Engineer: The surface our nanobody covers is a helical stretch and its neighbouring loops on an ester cyclase from Halobacteria.

The target: MELWTNTMSNNENNETSARRLFKEVWQDHNYQATDELVAKDYVLHDRSMPQGTEWASGPDGYRLMAEMWHGFFDGPVELDQLLPAGEFVVLRWSQTGKLVGEMGSIKPTDEEVTITGIEINRFKDGKIAETWQETGMIPMLTQIGVIPEDLFAPKMPAEN

The starting binder: EVKLVESGGGLVQPGGSLRLSCAASGGRFRVYAMGWYRQTPGKQRDLVADINPFGAKNYGDSVKGRFTISRDNTKNTVYLQMNSLKPEDTAVYYCARAKGLFSSLSDEDNLYWGQGTQVTVSS

Computed backbone of the complex, before any changes:
């Protein structure tokens, strides 16, 4: 009984922390929550970042990650699913808005685009300690013309 | 629009010190790399020092140990503390900000520039 109670209580604590980070930091731009909810040894894993992710370490790194994203993309972010799994909380999210910052060859645009993602968050002592982020960039890059719309389209067989 | 305004230049004797300031406006200061270039007449601009959003600093070889770059995100200002100045440090000093997120100051074609401030080290 005590083991089950502790497991359910830990899941609820991790879920609450994940919802607070999502609401306060990512939706409301209230970055002070990072001091309370992010572990000192926090690390980010995001393979879409060719410069690496060491800069996104600890509470200050988590905050800067959010500030950089908000400098790049502006629009409401939605929490589509939250799946607690012991020490992990998995989030599926979507965001519709405008590119307002420059990153490499990606320039700001006036048209709305949609970006989606999935992140696996590991918690320790009620604080987020580790994230594996997967962000679906292809639809946005296709819409803005960086990737051809027909990249994955079937080809007609060659005529004899 | 991004605007960079340098101050703190002037005339100083060899061995002296100056502190340059660059006030930035027109964007999110906190998330961009900032730095200083210098130029003498007839020569290319040289990167003197830069600081990224995480506080990591780089210096040109000729100024290492004598110059210190810093930033104050609450004042949207980057600083260059120049100690042990030499006649060779005489130049126009330009503040620069990266145009793109995650961009470095080493790409001269992708920077915003200030108007410059003269530093003269002379007896």
């Amino acid at each position: 009984m005590e083991l089950w109670t502790n497991t359910m209580s830990n899941n609820e604590n991790n879920e609450t922390s994940a919802r607070r980070l999502f609401k306060e930091v990512w939706q409301d731009h209230n970055y002070q929550a990072t001091d309370e909810l992010v572990a000192k040894d926090y690390v980010l894993h995001d393979r879409s970042m060719p410069q690496g992710t060491e800069w996104a370490s600890g509470p200050d790194g988590y905050r800067l990650m959010a500030e950089m994203w908000h400098g790049f993309f502006d629009g409401p972010v939605e929490l589509d699913q939250l799946l607690p799994a012991g020490e992990f909380v998995v989030l599926r999210w979507s965001q519709t808005g405008k590119l307002v910052g420059e990153m490499g060859s990606i320039k700001p645009t006036d048209e709305e685009v949609t970006i989606t993602g999935i992140e696996i968050n590991r918690f320790k002592d009620g604080k987020i300690a580790e994230t594996w982020q997967e962000t679906g960039m292809i639809p946005m890059l296709t819409q803005i013309g960086v990737i051809p719309e027909d990249l994955f389209a079937p080809k007609m067989p060659a005529e004899n | 629009e991004v605007k960079l305004v340098e101050s703190g230049g002037g005339l100083v004797q060899p061995g002296g010190s100056l502190r340059l300031s660059c006030a930035a406006s027109g964007g999110r200061f906190r998330v961009y790399a900032m730095g200083w270039y210098r130029q003498t007449p007839g020569k290319q601009r040289d990167l003197v020092a830069d600081i990224n959003p995480f506080g990591a600093k780089n210096y040109g070889d000729s100024v290492k140990g004598r110059f210190t770059i810093s930033r104050d995100n609450t004042k949207n200002t980057v600083y260059l503390q120049m100690n042990s100045l030499k006649p060779e440090d005489t130049a126009v000093y330009y503040c620069a900000r990266a145009k793109g997120l995650f961009s470095s100051l080493s790409d001269e074609d992708n920077l915003y520039w200030g108007q410059g401030t003269q530093v003269t080290v002379s007896s």

Analyst: All structures and binding outcomes here are computed, not measured. Numbering runs sequentially along each chain, without an antibody scheme.

Engineer: Binder Asn110, in CDR3, grazes target Glu102. Tell me whether the Asn110→Tyr candidate gains or loses predicted affinity.

Analyst: It loses a great deal, and no reliable pose emerges. So marginal a contact doesn't explain the loss.

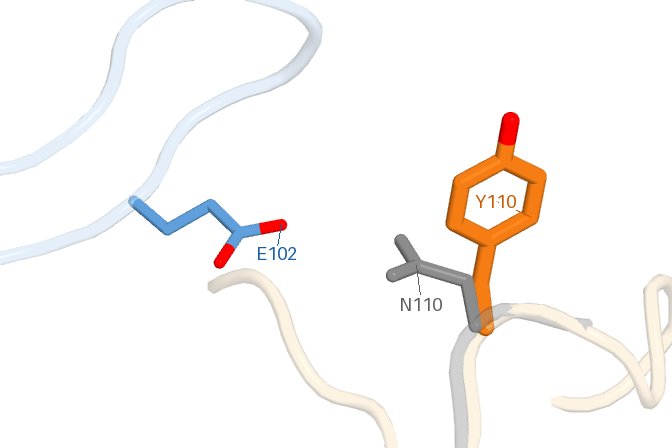
Asn110→Tyr, overlaid on the earlier pose beside target Glu102, with the old side chain gray, the new orange and the target blue. Throughout, dashed lines are the polar contacts of just the one model drawn; the text goes by what most predictions agree on, which may be fewer bonds.

Engineer: Binder Arg30, in CDR1, rests against target Leu64. After Arg30→Tyr, is the nanobody expected to bind more or less avidly?

Analyst: Far less avidly, it seems, with no dependable placement. A neutral ring may be a poor substitute for a flexible, positive side chain here.

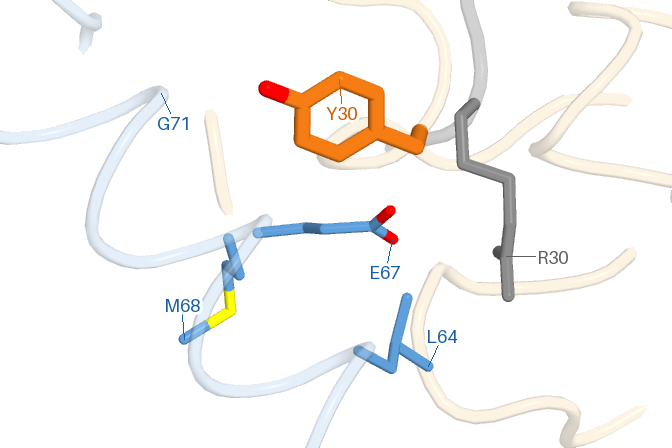
Arg30→Tyr with target Leu64, Glu67, Met68 and Gly71.

Engineer: Binder Phe54, in CDR2, lies against target Trp55, Leu64 and Met68. Is Phe54→Arg an upgrade over the starting design?

Analyst: Yes, a predicted upgrade, and it becomes the current lead. Arginine gives up Met68 but keeps the other contacts, and hydrogen-bonds to the target backbone at Trp55 and Ser57. Its long stem probably preserves packing while its polar tip anchors the loop.

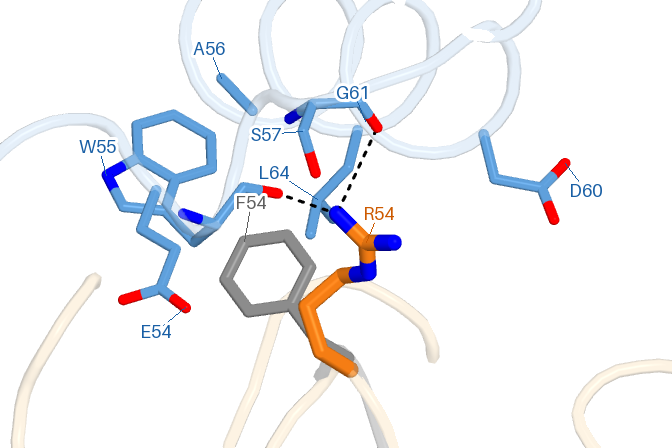
Phe54→Arg with target Trp55, Ser57, Asp60 and Leu64.

Engineer: Binder Phe102, in CDR3, nestles among target Gln51, Trp55, Met68 and Met103. True or false: against the current lead, Phe102→Arg changes binding very little.

Analyst: False; predicted binding deteriorates sharply, leaving no trustworthy pose. Burying a charge in this largely nonpolar pocket is probably costly.

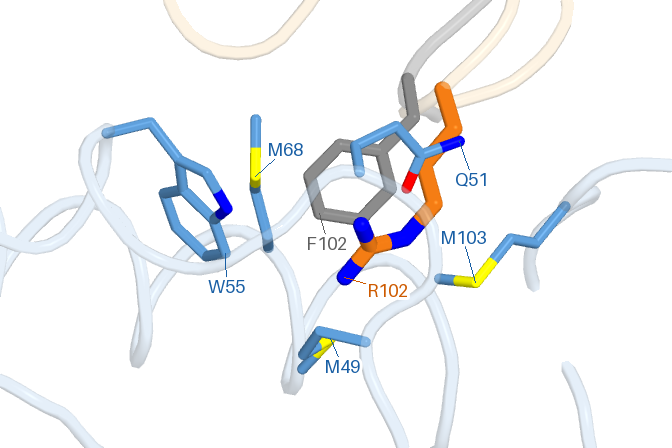
Phe102→Arg, overlaid on the earlier pose, with target Met49, Gln51, Trp55, Met68 and Met103.

Engineer: Binder Arg30 now forms a salt bridge with target Glu67, close to the target's like-charged Arg63. Does Arg30→Ala improve binding?

Analyst: No, it makes modelled binding much worse, and the placement becomes uncertain. Losing the bridge and the side chain's reach likely outweighs any relief from repulsion.

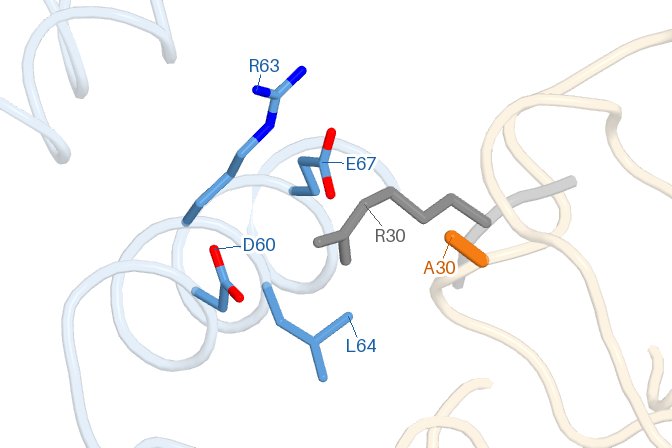
Arg30→Ala with target Asp60, Arg63, Leu64 and Glu67.

Engineer: Binder Arg28, in CDR1, leans on target His70. Tell me whether Arg28→Ile gains or loses affinity.

Analyst: It loses heavily in the prediction. Isoleucine touches target Gly71 instead. Binder Arg30 gains a salt bridge to target Asp60, but binder Pro53 leaves target Met68. The shorter, branched side chain may seat the nanobody less well.

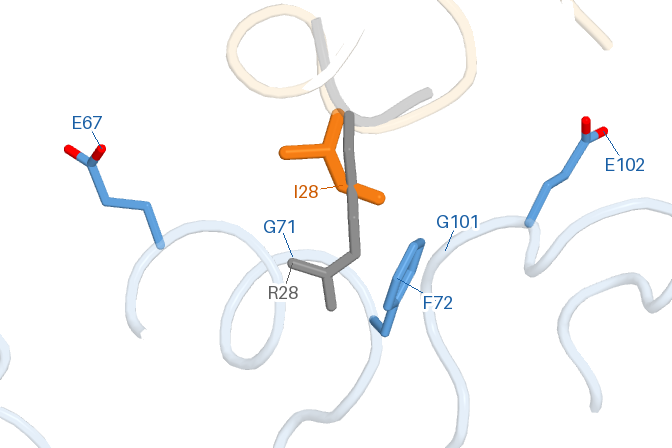
Arg28→Ile, with the old binder overlaid on the new pose, near target Glu67, Gly71 and Phe72.

Engineer: Back to binder Phe102, against target Gln51, Trp55, Met68 and Met103. After Phe102→Ile, does the nanobody bind more or less avidly?

Analyst: Much less avidly, the prediction suggests, and without a credible pose. Isoleucine is hydrophobic too, so the pocket seems to need the ring's size and flat shape.

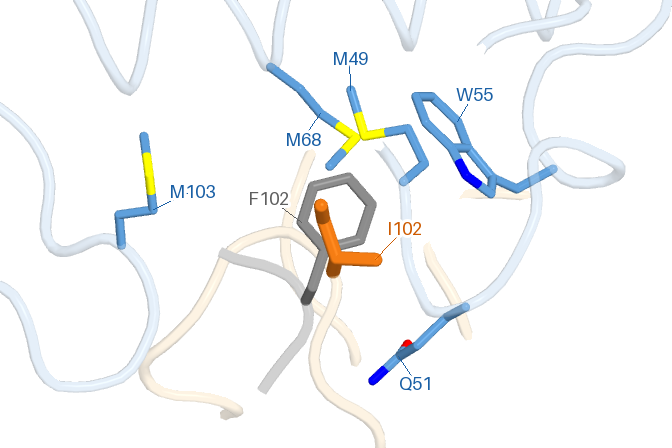
Phe102→Ile with target Met49, Gln51, Trp55, Met68 and Met103.

Engineer: Binder Lys99, in CDR3, just brushes target Glu102. Is Lys99→Arg an upgrade over the current lead?

Analyst: No, it's a sideways move in predicted binding, so lysine stays. Arginine makes fuller contact with that glutamate, but no salt bridge appears, which may be why it adds little.

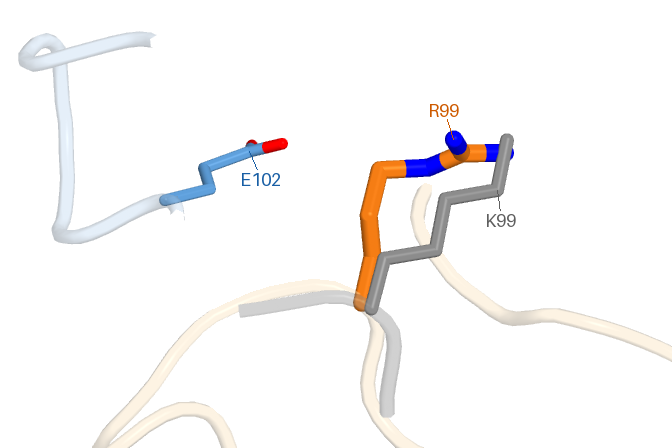
Lys99→Arg with target Glu102.

Engineer: True or false: Phe102→Met, replacing the binder's ring beside target Gln51, Trp55, Met68 and Met103, changes binding very little.

Analyst: False; computed binding deteriorates. Methionine keeps only Met68 of those partners and adds target Phe72. Binder Leu101 loses its backbone hydrogen bond to target Glu102 and its contact with target Met103, while binder Pro53 loses target Met68. New contacts, from binder Val31 to target Leu64 and binder Leu101 to target Gly71, apparently don't compensate. A flexible chain probably can't span the pocket as the ring does.

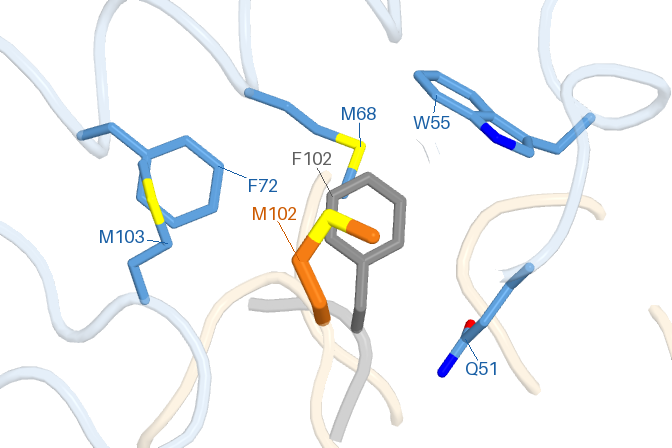
Phe102→Met with target Gln51, Trp55, Met68, Phe72 and Met103.

Engineer: Binder Val31, in CDR1, sits on the target helix at Glu67 and Met68. Does Val31→Ile improve binding?

Analyst: Yes, predicted binding improves, and the swap joins Arg54 in the current lead. Isoleucine touches the same residues, so its extra carbon may simply fill the space more snugly.

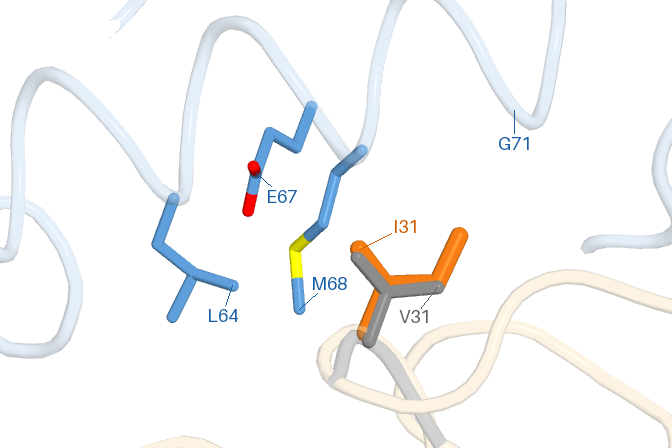
Val31→Ile with target Leu64, Glu67, Met68 and Gly71.

Engineer: Binder Ser103, in CDR3, has no consistent contact with the target. Tell me whether Ser103→Thr gains or loses affinity.

Analyst: It gains predicted affinity and is carried forward. Threonine makes no lasting contact either, so the contacts don't explain this. Its branching might steady the loop next to binder Phe102.

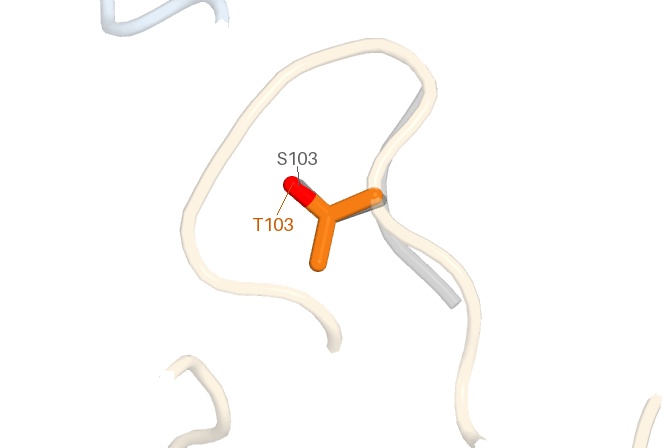
Ser103→Thr, with no target residue near enough to draw.

Engineer: Binder Arg54 now hydrogen-bonds to the target backbone at Trp55 and Ser57, lies against target Trp55 and Leu64, and forms a salt bridge with target Asp60. After Arg54→Trp, is binding more or less avid?

Analyst: Less avid, as modelled. Tryptophan contacts target Trp55, Leu64 and Met68, and binder Phe102 picks up target Pro50. But the hydrogen bonds and salt bridge vanish, and extra packing apparently can't replace them.

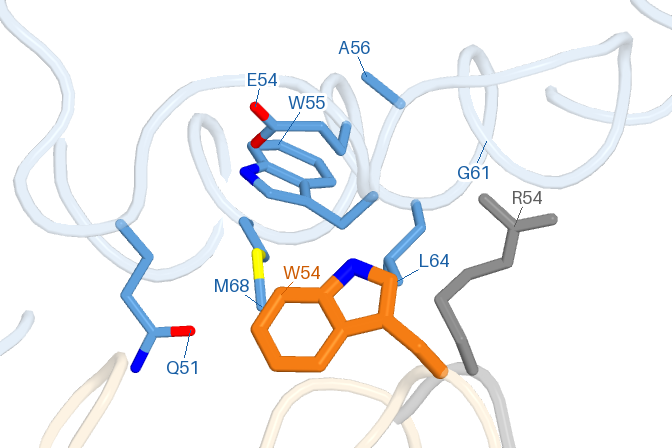
Arg54→Trp with target Trp55, Leu64 and Met68.

Engineer: Binder Leu101, in CDR3, touches target Met68, Phe72 and Met103, with a backbone-to-backbone hydrogen bond to target Glu102. Is Leu101→Ile an upgrade?

Analyst: No, the prediction is about level, so leucine stays. Isoleucine keeps the same partners and the hydrogen bond, suggesting that this nonpolar patch accepts either shape.

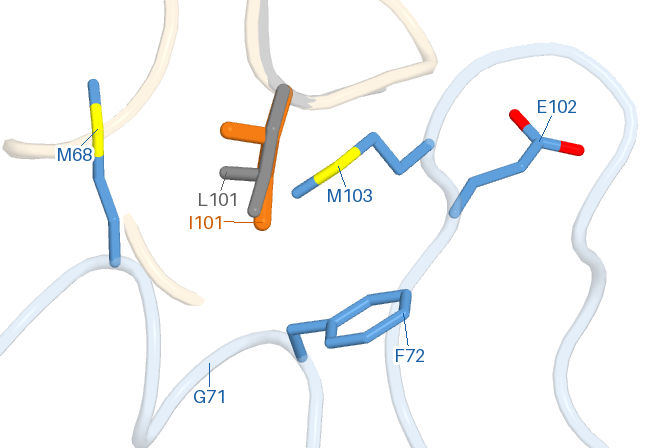
Leu101→Ile with target Met68, Phe72, Glu102 and Met103.

Engineer: Binder Arg54 still engages target Trp55, Ser57, Asp60 and Leu64. True or false: Arg54→Phe, restoring the original residue in the current lead, changes binding very little.

Analyst: False; predicted binding deteriorates. The ring meets target Trp55, Leu64 and Met68 but makes none of the polar links. Both aromatics trail arginine, supporting the idea that those links matter.

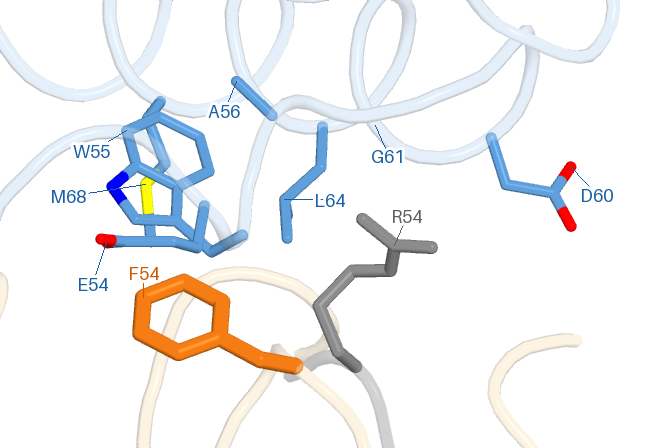
Arg54→Phe with target Trp55, Asp60, Leu64 and Met68.

Engineer: In the current lead, binder Phe102 contacts target Met49, Gln51, Trp55, Met68 and Met103. Does Phe102→Arg improve binding in this setting?

Analyst: No, it makes computed binding far worse, again with no reliable pose. The pocket seems to disfavor a charge despite the changes elsewhere.

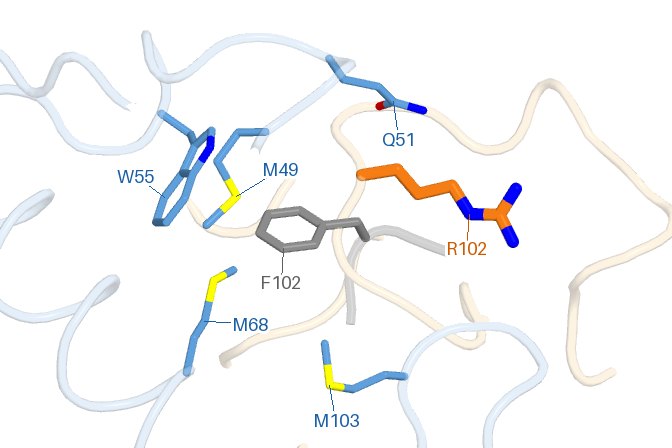
Phe102→Arg with target Met49, Gln51, Trp55, Met68 and Met103.

Engineer: Which candidate comes out best overall?

Analyst: The one carrying Val31→Ile + Phe54→Arg + Ser103→Thr, predicted to bind far better than the start, with a confidently modelled interface.

Its sequence: EVKLVESGGGLVQPGGSLRLSCAASGGRFRIYAMGWYRQTPGKQRDLVADINPRGAKNYGDSVKGRFTISRDNTKNTVYLQMNSLKPEDTAVYYCARAKGLFTSLSDEDNLYWGQGTQVTVSS

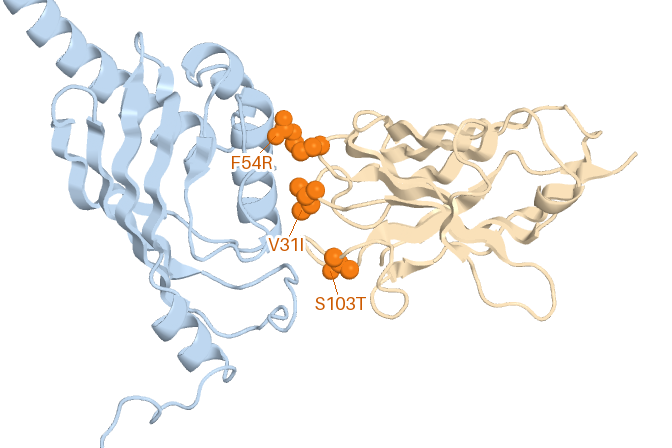
The whole final complex, with the target pale blue, the binder pale orange and the changed side chains as orange spheres.

Engineer: So what does this target want from a binder?

Analyst: The predictions favor a hydrophobic centre around target Met68. That means the binder's Phe102 ring in the pocket lined by target Trp55 and methionines, leucine or isoleucine at binder position 101 with its backbone hydrogen bond, and isoleucine at 31 against the helix, which binder Pro53 also touches.

Around that centre they favor binder arginines: Arg54 for the target's loop backbone and Asp60, Arg30 for target Asp60 and Glu67, and Arg28 against target His70 and Gly71. Threonine is preferred to serine at binder position 103, perhaps indirectly.

On the binder, they argue against charged or aliphatic replacements for Phe102, aromatics at 54, giving up either CDR1 arginine, and tyrosine at 110.